# A nanobody against archaeal translation initiation factor 5A

The surface covered in this work was a patch of strands and an adjoining loop on archaeal translation initiation factor 5A, mixing hydrophobic, polar and acidic side chains.

Target sequence: MKQQVEVKELKEGKYVLADDEPCVIKSIQKSKPGKHGSAKARIEAIGIFDGQKRSIISSVSAKTYVPIVERKSAQVLSISSNIAQLMDMETYTTFELTIPEDYKDRVTEGKDITYIEAMGKMKIDLR

Starting nanobody: DVQLQASGGGSVQAGGSLRLSCVASQNISSLILIGWYRQVPGSQRERVALIVKSKLVYAGSVEGRFTISRDNAKNSIYLQMNNLKPEDSAVYYCRAIRRGDYWGQGTQVTVSS

This is the structural model for those sequences.
């Protein structure tokens, strides 16, 4: 799911869609180019799921989209290689996610973990 | 591997009771998830009752009527089903998870009005 907002509503650390990809905003630089132009924003963002850098340059009054990002709890049921079988603790549905290398020691059987879901994509996120 | 053998299904009139049993081939005290699911033909299996670590979780449609329990000495998991309704008719499967995801063969429950 996504919501339409004005670019001026965006803030560092919040989310934005860039090329239909959910991203975390890393910086916003606002400027007014020339004496008659409207204010512009340069937004630097990183894809939540793919880690790729993206830039958006737009008028601060323009419309854009932000993803609805949910943080959810799951229990680790089993681990095989770098894949965890998880169960969502609200719906009790089971699914598999890759264990990020930097979380390798923090994802163990029987432990509760946090994952994020946006635009049909999911990943483990232990921040 | 864990092998699960489900039993205790049958036919009963609405308002009646049944007790399902599931015997595991291995010690169940260390399992992370044990429980019961049910399925009508053409539908996905739905959760009925689970033990996740020590937490008991029931589907809303069975809460107050069904009770899950276990007997670690007998490697057995039970589902006591009271005040049965026609919509409870399904094949009931037990499930166990530890280092793998294992299902019993199922036992049919039929509730007539």
């Amino acid at each position: 799911m996504k919501q339409q907002v004005e670019v001026k509503e965006l803030k560092e650390g919040k989310y934005v869609l860039a090329d239909d990809e959910p991203c975390v905003i890393k910086s916003i630089q606002k400027s007014k180019p020339g004496k008659h132009g409207s204010a512009k924003a340069r937004i630097e963002a990183i894809g939540i799921f793919d880690g790729q850098k993206r830039s958006i340059i737009s008028s601060v009054s323009a419309k854009t989209y932000v993803p609805i990002v949910e943080r959810k709890s799951a229990q680790v049921l089993s681990i095989s290689s770098n894949i965890a079988q998880l169960m969502d603790m609200e719906t009790y549905t089971t699914f598999e996610l890759t264990i990020p290398e930097d979380y390798k020691d923090r994802v163990t059987e029987g432990k509760d973990i946090t994952y994020i879901e946006a635009m049909g994509k999911m990943k483990i996120d232990l921040r | 591997d864990v092998q699960l053998q489900a039993s205790g299904g049958g036919s009963v009139q609405a308002g009646g009771s049944l007790r399902l049993s599931c015997v595991a081939s291995q010690n169940i005290s260390s399992l992370i998830l044990i429980g019961w699911y049910r399925q009508v033909p053409g539908s996905q299996r739905e959760r009925v009752a689970l033990i996740v670590k020590s937490k008991l979780v029931y589907a809303g449609s069975v809460e107050g009527r069904f009770t899950i329990s276990r007997d670690n000495a007998k490697n057995s998991i039970y589902l006591q089903m009271n005040n049965l309704k026609p919509e409870d008719s399904a094949v009931y499967y037990c499930r166990a998870i530890r280092r793998g995801d294992y299902w019993g063969q199922g036992t049919q429950v039929t509730v007539s009005s």

The target's strands contributed Gln75, Leu77, Ser78, Gln85, Met87, Tyr92, Thr94 and Asp112, and the loop Met89, Glu90 and Thr91. Numbering is sequential along each chain, not by an antibody scheme. All structures and binding outcomes here were computed, not measured. Each design was compared with the baseline, the best design up to that point. The first baseline was the starting nanobody, which could not be placed reliably on the target.

## 1. V52F

V52F, in CDR2, was predicted to bind better and became the baseline. A defined pose emerged, with Phe52 against the target's Gln75, Leu77, Met87 and Met89. The aromatic ring probably covered this largely hydrophobic patch more fully than valine could.

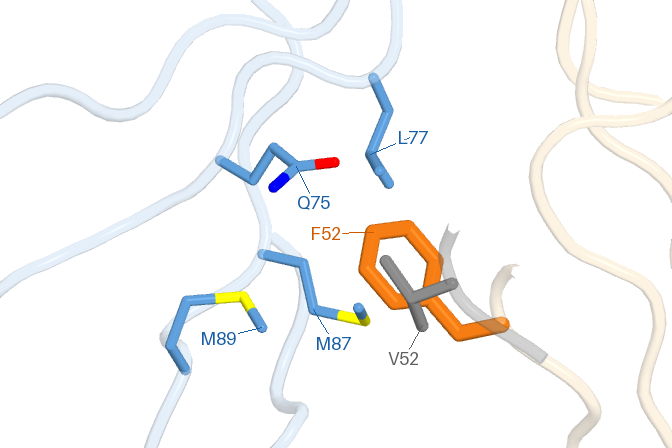
V52F beside target Gln75, Leu77, Met87 and Met89, with the old side chain gray, the new one orange and target residues blue. Only one of the repeated predictions is pictured each time, with dashes for its possible hydrogen bonds; the description keeps to bonds found in a majority of the models.

## 2. R99K

Weaker binding was predicted for R99K, in CDR3, so arginine stayed. Arg99 had grazed the target's Ser78 and Glu109, and lysine grazed both plus Gln85. The charge was unchanged, and such faint contacts did not explain the decline.

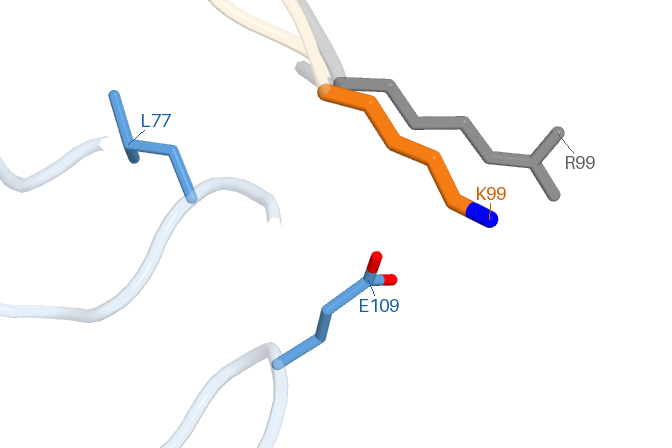
R99K near target Leu77 and Glu109, with the old binder laid onto the new pose.

## 3. I97V

I97V, in CDR3, was predicted to bind more tightly and was kept. Isoleucine had rested on the target's Leu77; valine reached Met87 too, and the pose shifted. The binder's Leu33, Leu50 and Phe52 gained packing on target Tyr92, while Ile32 left Leu77 and Phe52 left Gln75 and Leu77. The smaller side chain may have let the nanobody settle around the tyrosine.

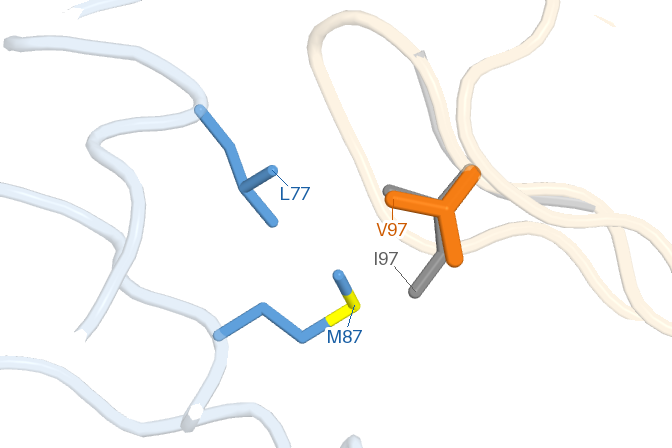
I97V with target Leu77 and Met87, the old binder laid onto the new pose.

## 4. K55N

K55N, in CDR2, left predicted binding about the same and was not adopted. Lysine had only brushed the target's Tyr92, and asparagine made no lasting contact, suggesting a peripheral position.

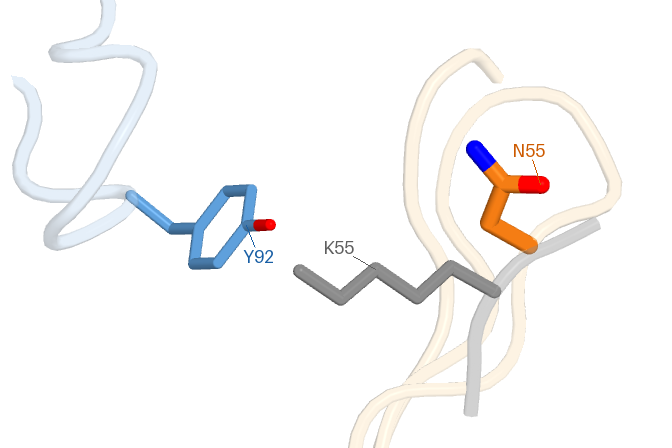
K55N near target Tyr92.

## 5. V57L

The CDR2 substitution V57L was predicted to bind worse and was dropped. Leucine pressed against the target's Tyr92, which valine had only skimmed. The added contact did not explain the loss, though extra bulk may have disturbed neighboring packing.

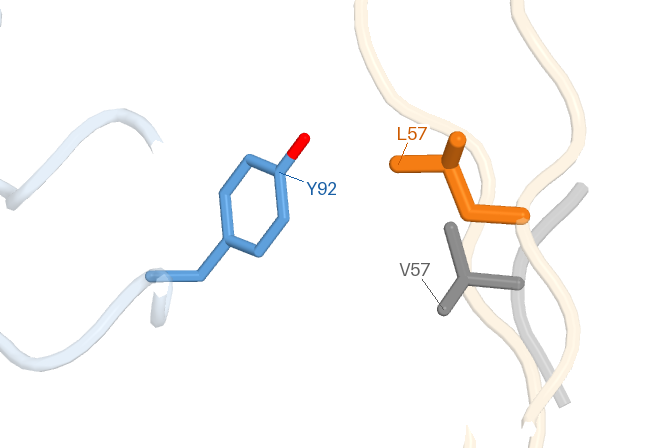
V57L beside target Tyr92.

## 6. L33Q

With L33Q, in CDR1, the nanobody was predicted to bind far more weakly, and the baseline stood. Leu33 had lain against the target's Met87 and Tyr92; with glutamine, no reliable pose remained. A polar amide was probably a poor fit for this hydrophobic contact.

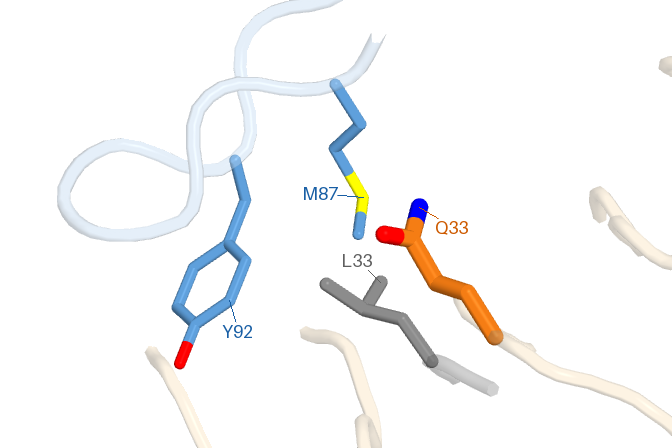
L33Q with target Met87 and Tyr92.

## 7. K53R

K53R, in CDR2, was predicted to bind better and joined the baseline. Lysine had made only glancing contact with the target's Gln75 and Met89. Arginine hydrogen-bonded to Gln75 and formed a salt bridge with Asp112. Its longer reach and branched guanidinium group likely let it engage both partners.

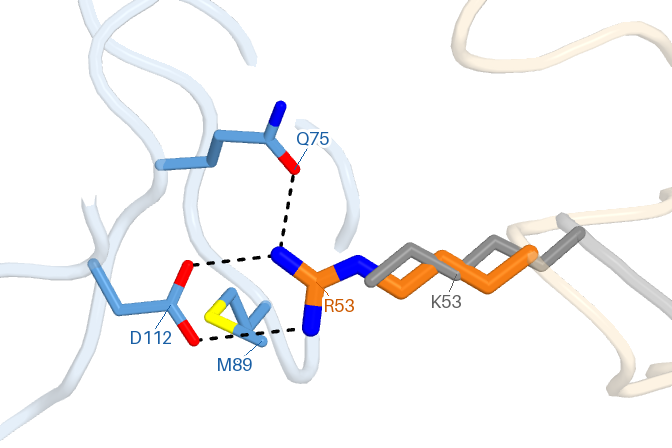
K53R with target Gln75, Met89 and Asp112.

## 8. R98V

R98V, in CDR3, was predicted to bind worse and was set aside. Both side chains merely brushed the target's Leu77, but the neighboring binder residue Arg99 lost its packing on Ser78. The effect may therefore have come through the shape of the loop.

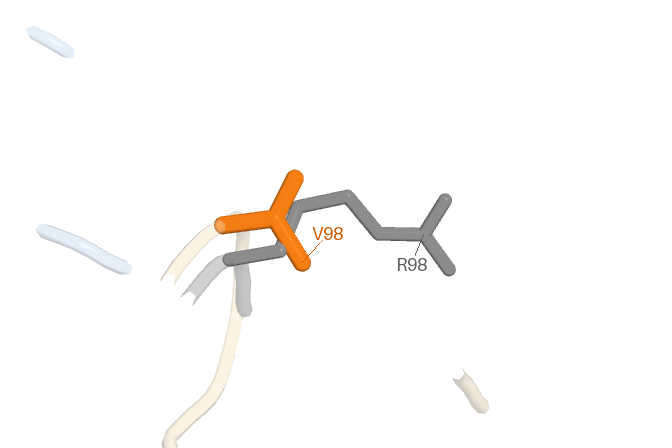
R98V, with no target residue close enough to be drawn.

## 9. F52V+R53K+V97W

Far weaker binding was predicted for F52V+R53K+V97W, spanning CDR2 and CDR3, and none was kept. The pose became uncertain. In the baseline, Phe52 had covered the target's Met87, Met89 and Tyr92, Arg53 had engaged Gln75 and Asp112, and Val97 had sat on Leu77 and Met87. Two earlier gains were reversed as bulky tryptophan arrived, so no single substitution could be blamed.

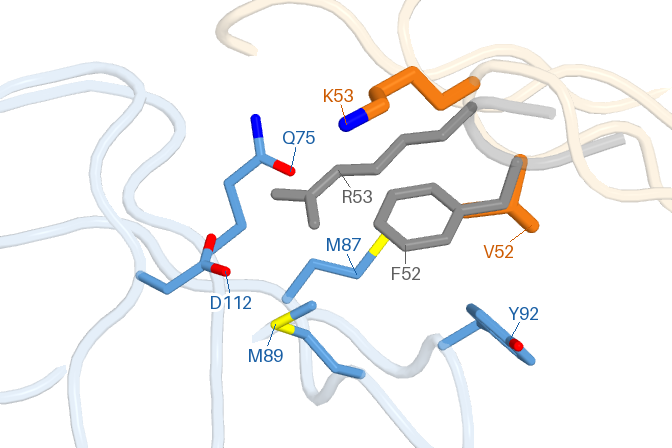
F52V and R53K with target Gln75, Met87, Met89, Tyr92 and Asp112, the variant laid onto the earlier pose.

## 10. R95S

R95S, in CDR3, was predicted to bind far worse and was discarded. Arg95 had hydrogen-bonded to the backbone of target Tyr92, and the serine variant had no dependable pose. Serine was presumably too short to preserve that bond.

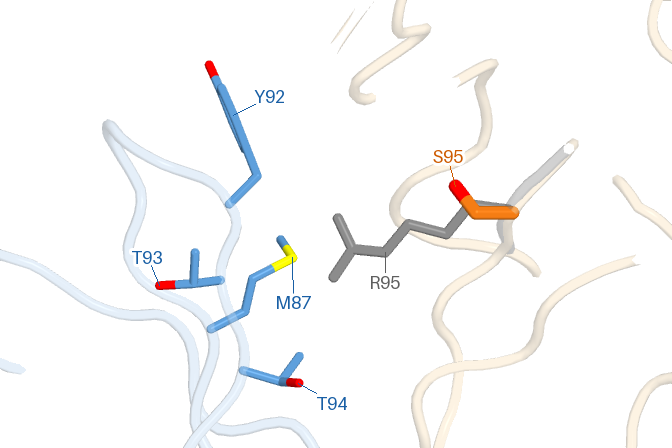
R95S with target Met87, Tyr92, Thr93 and Thr94, the variant laid onto the earlier pose.

## 11. F52V+R99K+D101N

F52V+R99K+D101N, in CDR2 and CDR3, was predicted to bind more weakly, leaving the baseline unchanged. Val52 kept the target's Tyr92 but lost both methionines. Arg99 had by now acquired a salt bridge with target Glu109, which lysine retained while losing the packing and backbone hydrogen bond to Ser78. Asn101 only grazed target Thr94, where aspartate had packed and hydrogen-bonded. Any of these losses could have contributed.

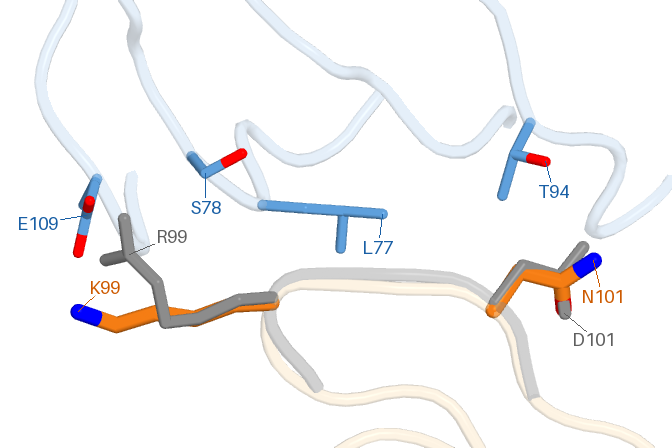
R99K and D101N with target Leu77, Ser78, Thr94 and Glu109.

## 12. R98I

The CDR3 substitution R98I was predicted to bind worse and was not retained. Isoleucine, like arginine, scarcely reached the target's Leu77, and the binder's Arg53 actually gained packing on Met89. The contacts did not account for the result, but as with valine, a β-branched hydrophobic residue may have suited the loop poorly.

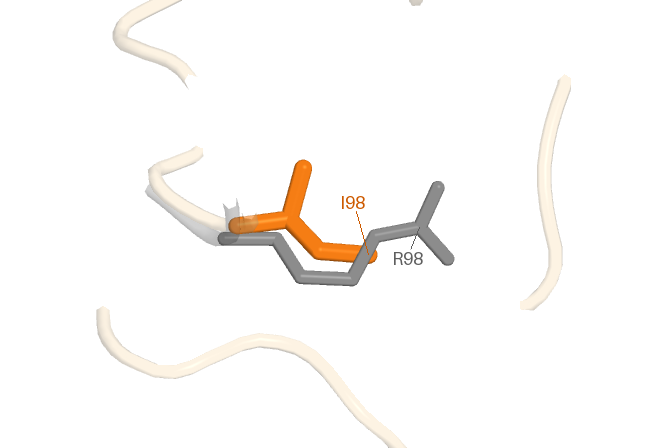
R98I, with no target residue near enough to be drawn.

## 13. L33S+F52I+R99K

L33S+F52I+R99K, touching every CDR, was predicted to bind far more weakly and was rejected. No reliable pose survived. Leu33 and Phe52 had shared the target's Met87 and Tyr92, while Arg99 had held Ser78 and Glu109. Shrinking both hydrophobic residues plausibly undermined the core, although the individual effects could not be separated.

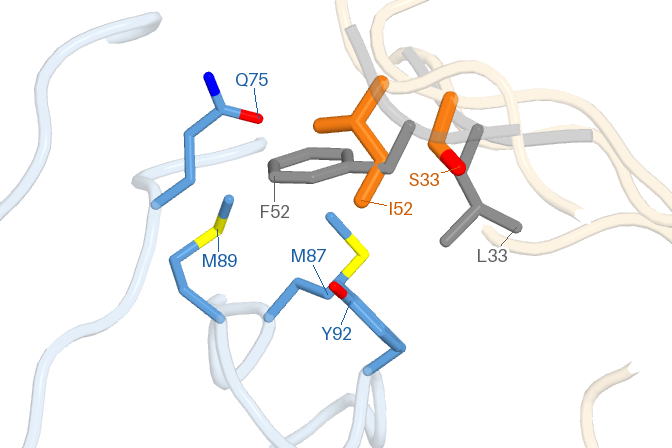
F52I and L33S with target Gln75, Met87, Met89 and Tyr92.

## 14. G100A

Predicted binding was essentially unchanged by G100A, in CDR3, and glycine stayed. Neither residue made persistent contact with the target, so the added methyl group apparently had room but no partner.

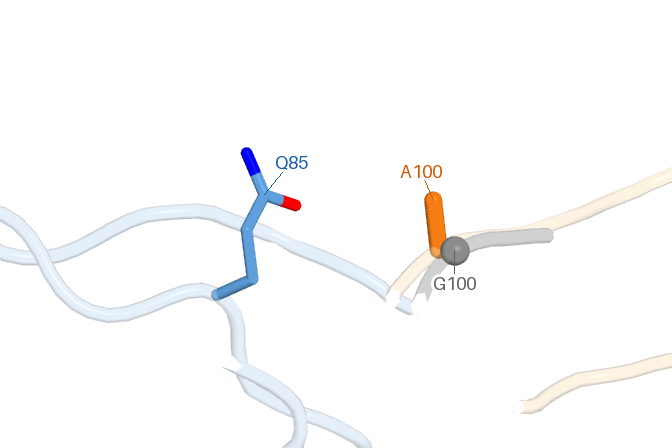
G100A near target Gln85.

## 15. D101Y

D101Y, in CDR3, was predicted to bind far worse and was dropped. Asp101 had packed against and hydrogen-bonded to the target's Thr94; with tyrosine, the nanobody could not be placed reliably. A large ring probably could not substitute for a compact carboxylate accepting a hydrogen bond.

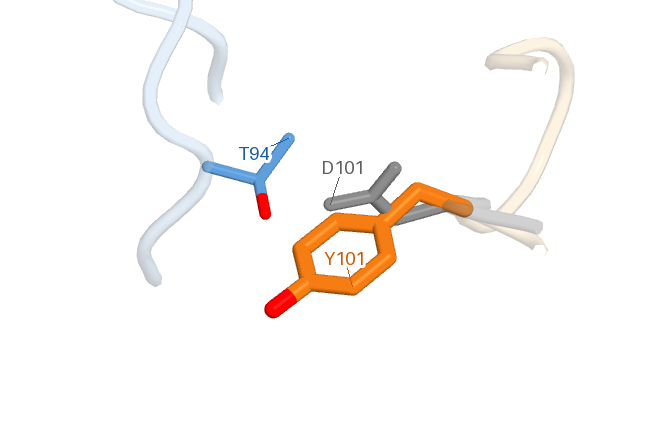
D101Y with target Thr94, the variant laid onto the earlier pose.

## 16. L33P

For L33P, in CDR1, the prediction was far weaker binding, and leucine remained. Its packing on the target's Met87 and Tyr92 gave way to an uncertain pose. Proline may have distorted the backbone, but like glutamine and serine, it also lacked leucine's extended hydrophobic side chain.

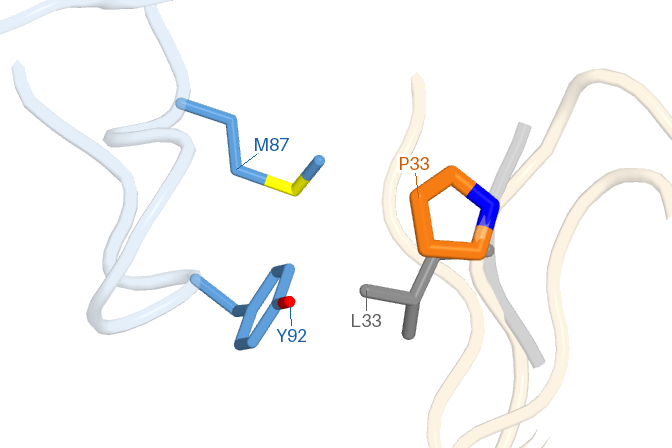
L33P with target Met87 and Tyr92, the variant laid onto the earlier pose.

## 17. S54G+R99Q+G100R

S54G+R99Q+G100R, in CDR2 and CDR3, was predicted to bind more tightly and became the baseline. Position 54 made no lasting target contact before or after. Gln99 kept the backbone hydrogen bond to target Ser78 but gave up arginine's packing there and its salt bridge with Glu109. Arg100 brushed Leu77, where glycine had made no steady contact, and the binder's Arg53 gained packing on Met89. These changes did not clearly explain the gain, and no substitution could be credited alone.

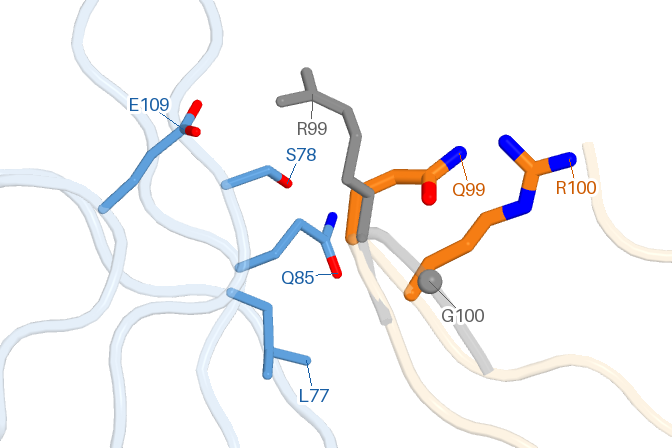
R99Q and G100R with target Leu77, Ser78, Gln85 and Glu109.

## The resulting nanobody

Design 17 was the best overall, carrying V52F+K53R+S54G+I97V+R99Q+G100R. It was predicted to bind far better than the starting nanobody, with moderate confidence in the modelled interface.

Final sequence: DVQLQASGGGSVQAGGSLRLSCVASQNISSLILIGWYRQVPGSQRERVALIFRGKLVYAGSVEGRFTISRDNAKNSIYLQMNNLKPEDSAVYYCRAVRQRDYWGQGTQVTVSS

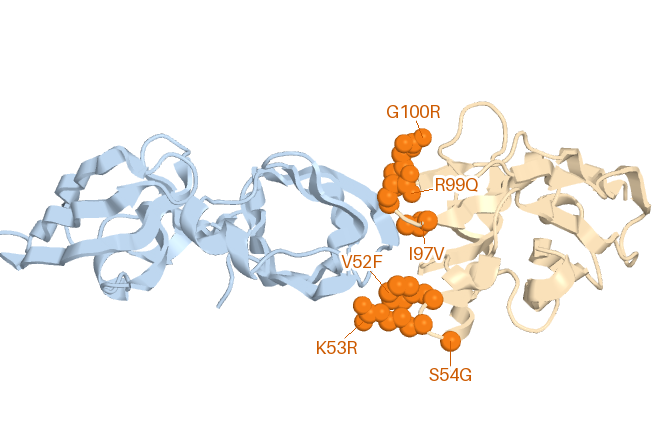
The final complex, with the target pale blue, the binder pale orange and side chains that differ from the start as orange spheres.

## What this target wants from a binder

The predictions favored a hydrophobic core over the target's Leu77, Met87, Met89 and Tyr92. On the binder, that meant leucine at 33, an aromatic phenylalanine at 52 and a compact valine at 97, with Leu50 and framework Arg47 also resting on Tyr92.

Around this core, they favored well-placed polar groups: binder Arg53 reaching Gln75 and Asp112, Arg95 bonding to the Tyr92 backbone, and Asp101 to Thr94. The backbone at binder position 99 held Ser78, while the salt bridge to Glu109 appeared dispensable, at least alongside the other substitutions of design 17. Binder positions 55 and 100 tolerated the changes tried singly.

The predictions argued most strongly against glutamine or proline at binder position 33, a short side chain at 95 and a bulky ring at 101. They also disfavored leucine at 57, β-branched hydrophobic residues at 98 and lysine at 99, even where the direct contacts looked no poorer.